The site on this bacterial target, a pyridoxamine 5'-phosphate oxidase family protein, asks a binder to do two different jobs at once. One side is a helix presenting greasy side chains, which reward close, water-excluding contact. Beside it run strands carrying both positive and negative charges, where a misplaced charge can cost as much as a well-placed one earns. Loops with polar residues and a proline border the two. The binder is a nanobody, so three short loops and a little framework must cover all of it. Every structure and outcome described here was computed; nothing was measured, and whether any of these designs binds is unknown.

Target sequence: MIIVEKAGELIAKSSEITLASINENGYPRICVLSKTKSEGIRKLWVSTGTNSVKVRHFIENPKASACICIDGNSITLLGRVSIMQDPIIKKEMWLDWFINHYSGGIDDPNYCILEFETIEATLWIDGEFVTVGGDQI

Starting nanobody: QVQLQESGGGLVQAGGSLRLSCVASGRTDSIIQIVWFRQAPGKERKFVAAINGRLILYAESVKGRFTISRDNAKNTVHLQMNSLKPEDTAVYYCHSTVRGGLPDYWGKGTQVTVSS

A model of the two together, with the target as the first chain:
């Protein structure tokens, strides 16, 4: 679908996403994270601190939502988050300015990558509004 | 696909110890984390401990008493439970997430009963 391809391009040029996790009491908790990579609307990768509250939330409950707002467009994703500790993935996702947050570099135990995988997307792009899931993702 | 099987549950007196095992089979190379949950009768399932690469996490109620570890050669994750209390009585479930994020895999659970 053309709108799904457009959404993927908008995500690719965004440097940040808003991500929601579910806390121990079932309430959503929202934060902004640096996006390191994306594959269309299907997958997003973000960096965060390993000992952060959101990592604990996702270990206990992987259900998540992400939002990207850019150029008057809105992309809302429902999906799941996995905590990625694979050294190959952490090296691939590393950005030079991360040294300011992770002083131990790629091997810093506080450096963590989250992988978001989309189950459903609601898109409002250039005046078009659609919800997609399954094979459309 | 991944199959998980828990073992090591049983009846133990308060202050005692048990060692649970979660053995993974199938596409075990796709597993990225193993989590122990427990569920007491009539209660919701609660987080106990997790292992994901070098990341290890414990619920506050078990810190210092429980230790999670991994034997990669045997595709097994262990939960060493020391200083057991009656409130640790529950069915303990092993859960995994895999590369790609879907689906999740659950074991069938193992009963732990701690008598006073």
């Amino acid at each position: 679908m053309i709108i799904v391809e457009k959404a993927g391009e908008l995500i690719a040029k965004s440097s940040e996403i808003t991500l929601a996790s579910i806390n121990e009491n079932g309430y959503p908790r929202i934060c902004v994270l640096s996006k390191t990579k994306s594959e269309g609307i299907r997958k997003l990768w973000v960096s965060t601190g390993t000992n952060s509250v959101k990592v604990r939330h996702f270990i206990e409950n992987p259900k998540a939502s992400a939002c990207i707002c850019i150029d008057g467009n809105s992309i809302t994703l429902l999906g799941r988050v996995s905590i990625m500790q694979d050294p190959i993935i952490k090296k691939e996702m590393w950005l030079d300015w991360f040294i300011n947050h992770y002083s131990g570099g790629i091997d810093d135990p506080n450096y963590c990558i989250l992988e978001f995988e989309t189950i459903e997307a609601t898109l409002w792009i250039d005046g078009e509004f659609v919800t997609v899931g399954g094979d459309q993702i | 696909q991944v199959q998980l099987q828990e073992s090591g549950g049983g009846l133990v007196q308060a202050g005692g110890s048990l060692r649970l095992s979660c053995v993974a089979s199938g596409r075990t190379d796709s597993i990225i984390q193993i989590v122990w949950f427990r569920q007491a009768p009539g209660k919701e399932r609660k987080f106990v401990a997790a292992i994901n690469g070098r990341l290890i996490l414990y619920a506050e109620s078990v810190k210092g008493r429980f230790t999670i570890s991994r034997d990669n050669a045997k595709n097994t994750v262990h939960l060493q439970m020391n200083s057991l209390k009656p409130e640790d009585t529950a069915v303990y479930y092993c859960h995994s997430t895999v590369r790609g994020g879907l689906p999740d895999y659950w074991g069938k659970g193992t009963q732990v009963t701690v008598s006073s």

In the starting model, the nanobody's CDR2 met the helix: Leu55 sat against the target's Thr50 and Ile59, and Leu57 against Arg56 and Ile59. Asn52 made a side-chain hydrogen bond to the backbone of Ile83. From CDR1, Ile32 rested on Met84, and framework Phe47 lay against Glu60. In CDR3, Gly101 made a backbone hydrogen bond to Glu117, Leu102 touched Arg80 and Ile119, and Asp104 formed a salt bridge with Arg80. Each round below altered the parent sequence, meaning the best design so far; a variant replaced it only if it ranked higher.

The first round combined Gly53Ile + Leu55Ile, both in CDR2, and was predicted to weaken binding. Gly53 had only grazed Gln85, while Leu55 covered Thr50 and Ile59. The model could not place the variant reliably, so its new contacts are unknown. Isoleucine is as greasy as leucine, so hydrophobicity alone does not explain the result.

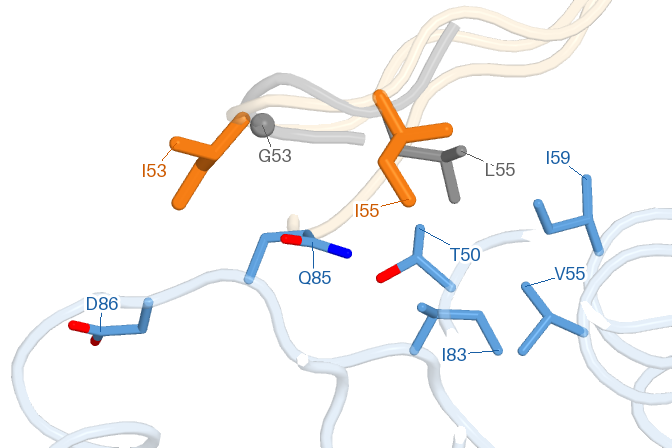
Gly53Ile + Leu55Ile laid onto the earlier pose, near target Thr50, Ile59 and Gln85; old side chains are gray, new ones orange, target residues blue. Here and below, any dashes link polar atoms that lie close in one sampled model; the text follows the consensus of the predictions, so the two can differ.

Round two paired Ile32Thr in CDR1 with Val98Ile in CDR3, and it came out behind the parent sequence in the prediction. Ile32 had been resting on Met84, whereas Val98 had no steady partner. The variant's pose was again unreliable. Threonine is smaller and more polar than isoleucine, which may have made it a poorer neighbor for Met84.

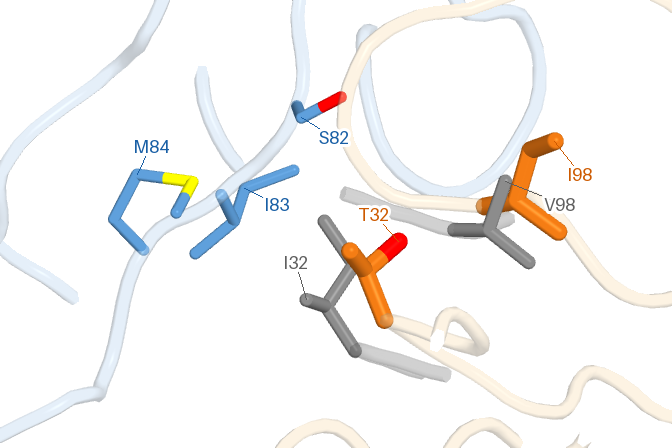
Ile32Thr + Val98Ile, near target Ser82, Ile83 and Met84.

Round three brought Gly53Glu + Leu57Gly in CDR2 and Gly101Phe in CDR3. The trio was predicted to be deleterious. Leu57 had covered Arg56 and Ile59, and Gly101 had held Glu117 through its backbone; neither contact could be confirmed afterward. Glycine has no side chain to cover the helix, a plausible part of the loss, though the three changes cannot be separated.

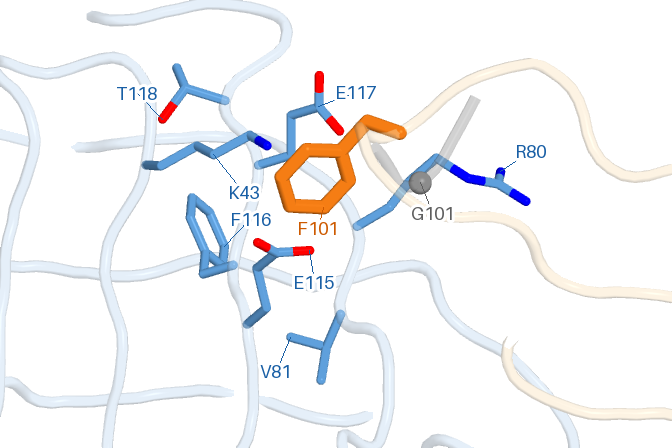
Gly101Phe laid onto the earlier pose, near target Lys43, Arg80 and Glu117.

In round four the mutations were Arg54Ile + Leu55Arg in CDR2 and Val98Leu in CDR3, and the combination ranked lower in the prediction. Positions 54 and 98 had made no steady contact; Leu55 was the one with partners, Thr50 and Ile59. No trustworthy arrangement emerged for the variant. A charged arginine probably suited greasy Ile59 less well than leucine did.

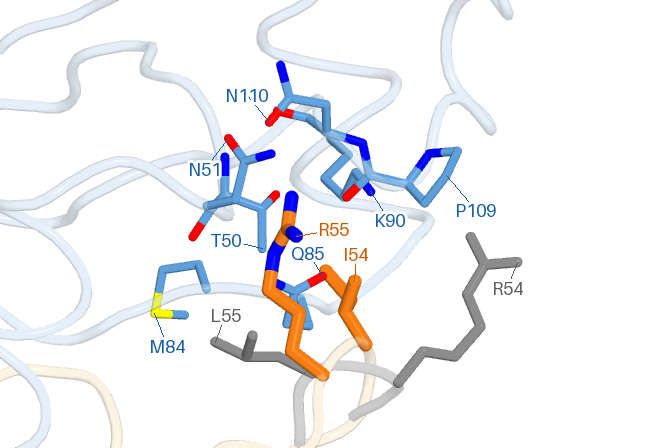
Leu55Arg + Arg54Ile laid onto the earlier pose, near target Thr50, Met84, Gln85 and Lys90.

Round five tested Leu55Gln in CDR2 with Gly100Leu + Leu102Tyr in CDR3, and binding was predicted to weaken. Before the change, Leu55 touched Thr50 and Ile59, Leu102 touched Arg80 and Ile119, and Gly100 brushed past Lys43, Glu115 and Glu117. The variant's contacts could not be modelled with confidence. Polar glutamine may have been a weaker match for Ile59, but either CDR3 change could also have contributed.

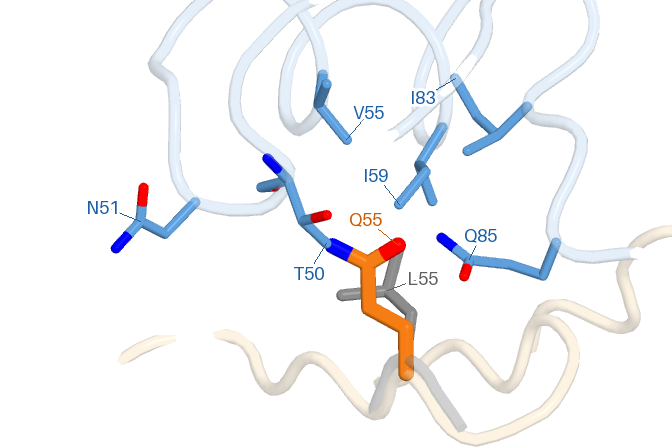
Leu55Gln laid onto the earlier pose, near target Thr50, Val55, Ile59 and Gln85.

Round six introduced Gln33Met in CDR1, Leu57Phe in CDR2 and Thr97Arg in CDR3. Together they were predicted to strengthen binding by a large margin, and all three were carried into a new parent sequence. Met33 now sat against Ile59, which Gln33 had only skimmed. Phe57 reached Thr50, Val55 and Ile59. Arg97, replacing a threonine without steady contacts, made side-chain hydrogen bonds to the backbone of Phe58, Ile59 and Glu60 and touched Pro62. Leu55 exchanged Ile59 for Gln85, keeping Thr50. The larger greasy surface and the new hydrogen bonds plausibly worked together; the round does not show which counted most.

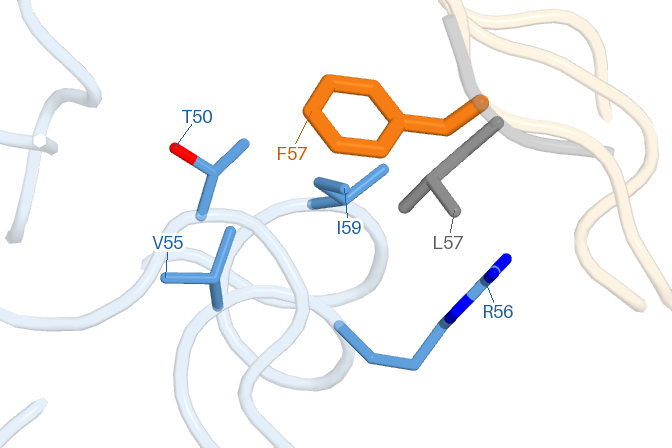
Leu57Phe, near target Thr50, Val55, Arg56 and Ile59.

Round seven changed Arg54Ser in CDR2 and Val98Ser + Arg99Thr in CDR3. The variant came out plainly ahead in the prediction and became the parent sequence. Ser54 lightly touched Gln85, and Ser98 kept Val98's slight contact with Ser82. Arg99 had formed a salt bridge with Glu115 while lying close to Lys43, a like charge; Thr99 gave up both and kept Met84. Relief from that repulsion may have outweighed the lost salt bridge, though the other two changes could have helped.

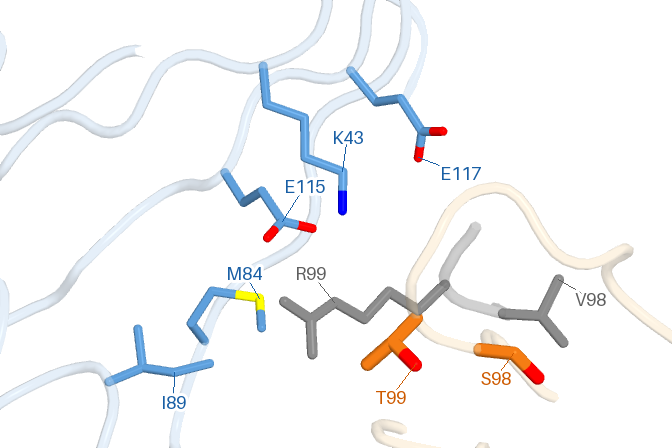
Arg99Thr + Val98Ser, near target Lys43, Met84, Glu115 and Glu117.

Round eight combined Leu55Ser in CDR2 with Gly100Arg + Gly101Lys in CDR3, and was predicted to be strongly deleterious. Ser55 lost Leu55's contacts with Thr50 and Gln85. Arg100 gained a salt bridge with Glu115 but crowded Lys43, while Lys101 lost Gly101's backbone hydrogen bond to Glu117. Arg97 also dropped its bond to Glu60 and drew near Arg80. The added positive charge likely brought repulsion along with its one attraction.

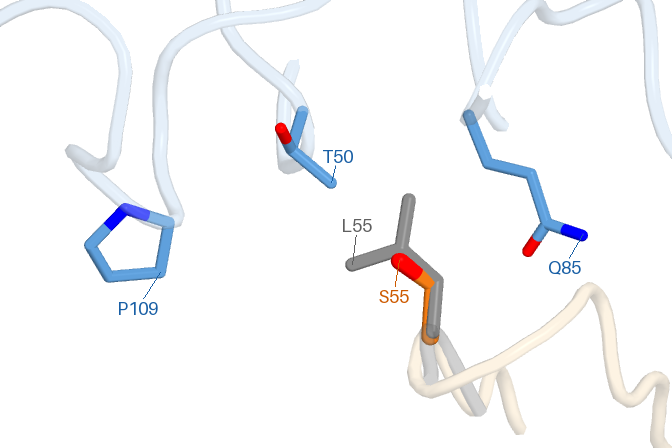
Leu55Ser, near target Thr50, Gln85 and Pro109.

Round nine joined Ile32Thr in CDR1, Asn52Gly in CDR2 and Gly100Ala in CDR3, and ranked far lower in the prediction. Thr32 traded Ile32's contact with Ser82 for a backbone hydrogen bond to Gln85. Gly52 lost the hydrogen bond to Ile83's backbone and kept only a light touch on Gln85. Ala100 still skimmed Glu117, as Gly100 had. The contacts do not settle which change mattered.

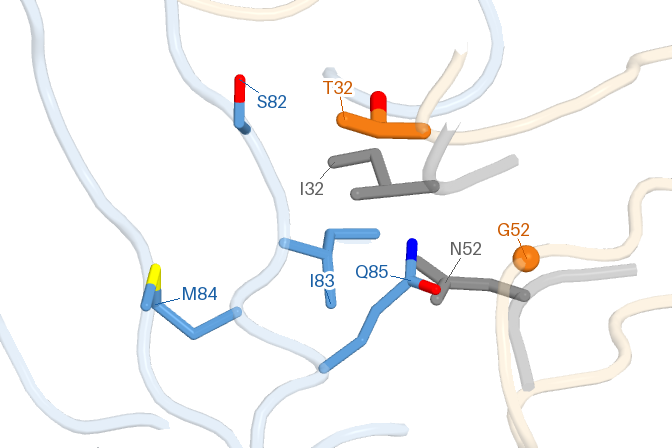
Ile32Thr + Asn52Gly, near target Ser82, Ile83, Met84 and Gln85.

Round ten carried Asn52Trp + Leu55His in CDR2 and Arg97Phe in CDR3. Its predicted binding was much weaker. Asn52 had bonded to Ile83's backbone, Leu55 had covered Thr50 and Gln85, and Arg97 had held three backbone positions on the helix. None of this could be traced in the variant, whose pose was uncertain. Phenylalanine's side chain cannot replace arginine's hydrogen bonds, a likely contributor.

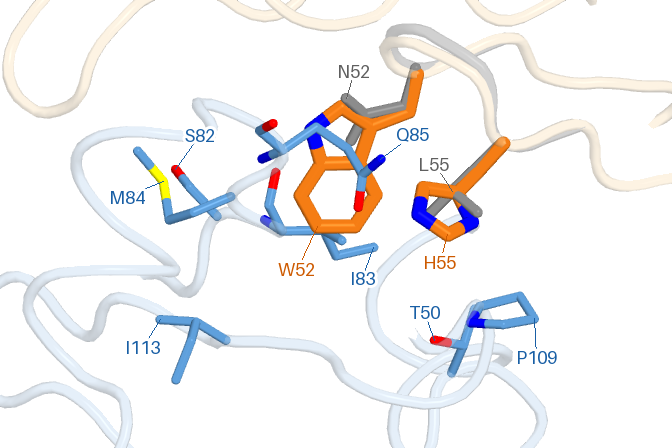
Asn52Trp + Leu55His laid onto the earlier pose, near target Thr50, Ile83, Met84 and Gln85.

Round eleven made Phe57Leu in CDR2 and Gly100Leu + Gly101Val in CDR3, and was predicted to be markedly deleterious. Leu57 kept Ile59 but lost Thr50 and Val55. Leu100 gained contacts with Arg80, Glu117 and Ile119, plus a backbone hydrogen bond to Glu117, while Val101 lost the one Gly101 had made. Leucine's smaller side chain may have left the helix less covered.

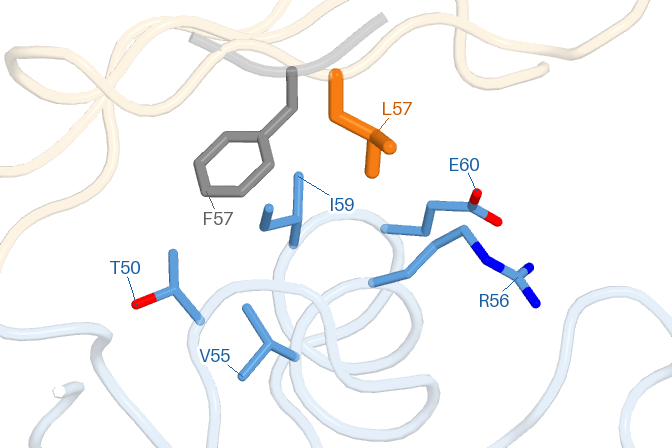
Phe57Leu, near target Thr50, Val55, Arg56 and Ile59.

Round twelve took Asn52Asp + Leu55Phe in CDR2 with Asp104Thr in CDR3, and fell far behind the parent sequence in the prediction. Asn52 and Leu55 had their earlier partners, and Asp104 had a salt bridge with Arg80. The variant yielded no dependable contacts. Uncharged threonine cannot form that salt bridge, which probably hurt, though the CDR2 changes may have too.

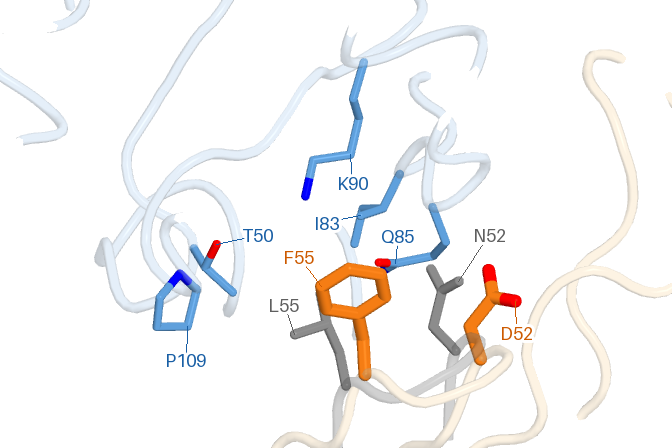
Leu55Phe + Asn52Asp, near target Thr50, Ile83, Gln85 and Lys90.

Round thirteen tried Ser54Trp + Phe57Val in CDR2 and Arg97Tyr in CDR3; a large loss of binding was predicted. Ser54 had only brushed Gln85, but Phe57 covered Thr50, Val55 and Ile59, and Arg97 bonded to the helix backbone. The new pose was too uncertain to read. Valine offers much less surface than phenylalanine, one likely factor among three changes.

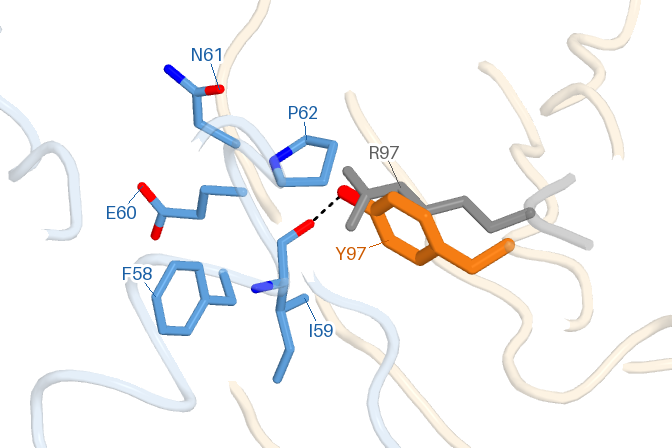
Arg97Tyr, near target Phe58, Ile59, Glu60 and Pro62.

Round fourteen paired Ser30Gly in CDR1 with Asn52Thr in CDR2. It was predicted to be beneficial, by a plain margin, and both mutations entered the parent sequence. Position 30 had no steady contact before or after. Thr52 lost Asn52's hydrogen bond and only skimmed Ile83 and Gln85, so the local contacts do not explain the gain. Elsewhere, Thr99 gained a hydrogen bond to Glu115 and Gly100 a backbone one to Glu117, which may account for some of it.

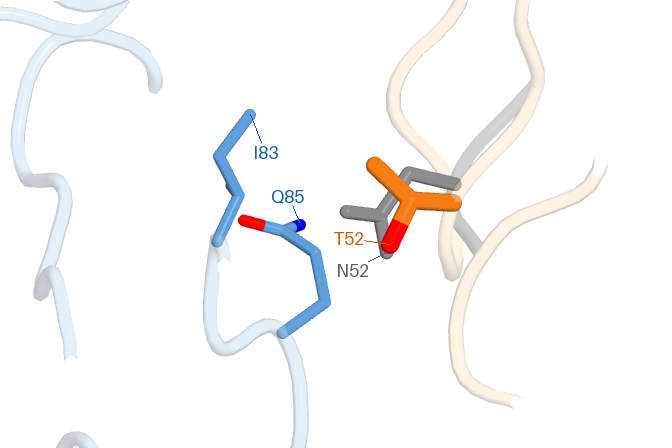
Asn52Thr, near target Ile83 and Gln85.

Round fifteen combined Ile32Phe in CDR1, Gly53Asn in CDR2 and Arg97Met in CDR3, and ranked far lower in the prediction. Ile32 had rested on Ser82, Gly53 had skimmed Gln85, and Arg97 had kept its backbone hydrogen bonds and its contact with Pro62. The variant could not be placed with confidence. Methionine lacks arginine's charge and hydrogen-bonding ability, which may explain part of the drop.

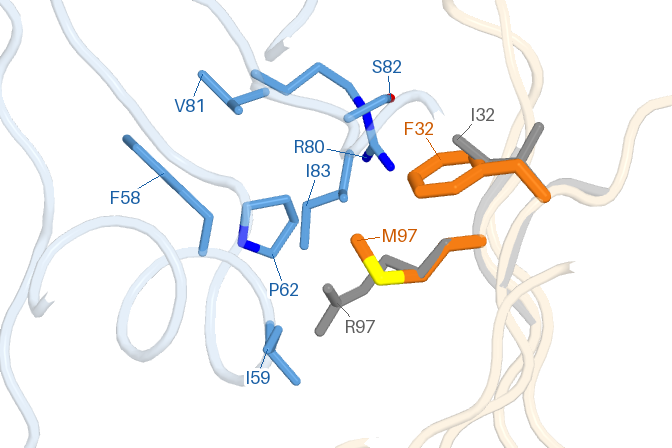
Arg97Met + Ile32Phe laid onto the earlier pose, near target Phe58, Ile59, Pro62 and Ser82.

Round sixteen set Leu55Asn in CDR2 beside Arg97Leu in CDR3, and predicted binding fell sharply. Leu55 had covered Thr50 and Gln85, and Arg97 had bonded to the helix backbone; neither set of contacts could be confirmed. Leucine's side chain cannot make those hydrogen bonds, a likely cause, with the change at 55 possibly adding to it.

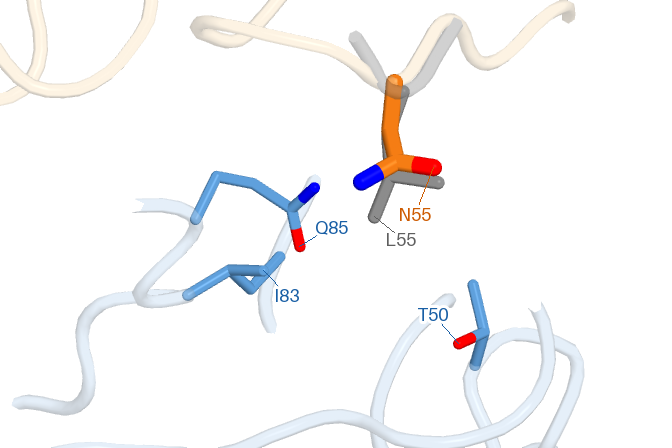
Leu55Asn laid onto the earlier pose, near target Thr50, Ile83 and Gln85.

The overall best was therefore the round-fourteen design, predicted to bind far better than the start, with moderate confidence in its modelled interface.

Final nanobody: QVQLQESGGGLVQAGGSLRLSCVASGRTDGIIMIVWFRQAPGKERKFVAAITGSLIFYAESVKGRFTISRDNAKNTVHLQMNSLKPEDTAVYYCHSRSTGGLPDYWGKGTQVTVSS

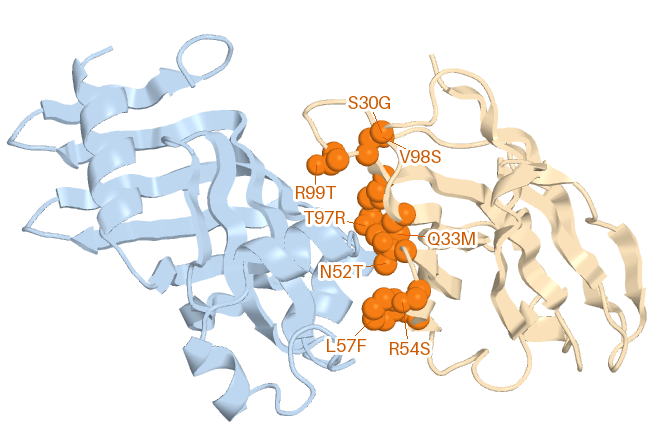
The whole final complex, with the target pale blue, the binder pale orange, and side chains that differ from the start as orange spheres.

What the predictions favor is a binder that covers the helix with greasy side chains and reaches its backbone with a hydrogen-bonding one. At position 57, phenylalanine was favored over leucine, valine and glycine, consistent with a need for a large side chain against Thr50, Val55 and Ile59. Position 97 favored arginine; threonine, phenylalanine, tyrosine, methionine and leucine all appeared in lower-ranking designs. Leucine is the choice to keep at 55, where seven substitutes, polar, charged and greasy alike, were all in losing combinations. Met33 adds contact with Ile59, and Phe47, never varied, lies against Ile59 and Glu60.

On the charged side, the predictions favor keeping Asp104 opposite Arg80, and glycines at 100 and 101, whose backbones bond to Glu117. Thr99 suits the space near Glu115, and extra positive charge near Lys43 is best avoided. Ile32 is worth keeping, since threonine and phenylalanine both came in losing sets. At 52, threonine was favored over asparagine for reasons the contacts leave unclear. Because every round changed at least two residues, these are preferences to test singly, not settled rules.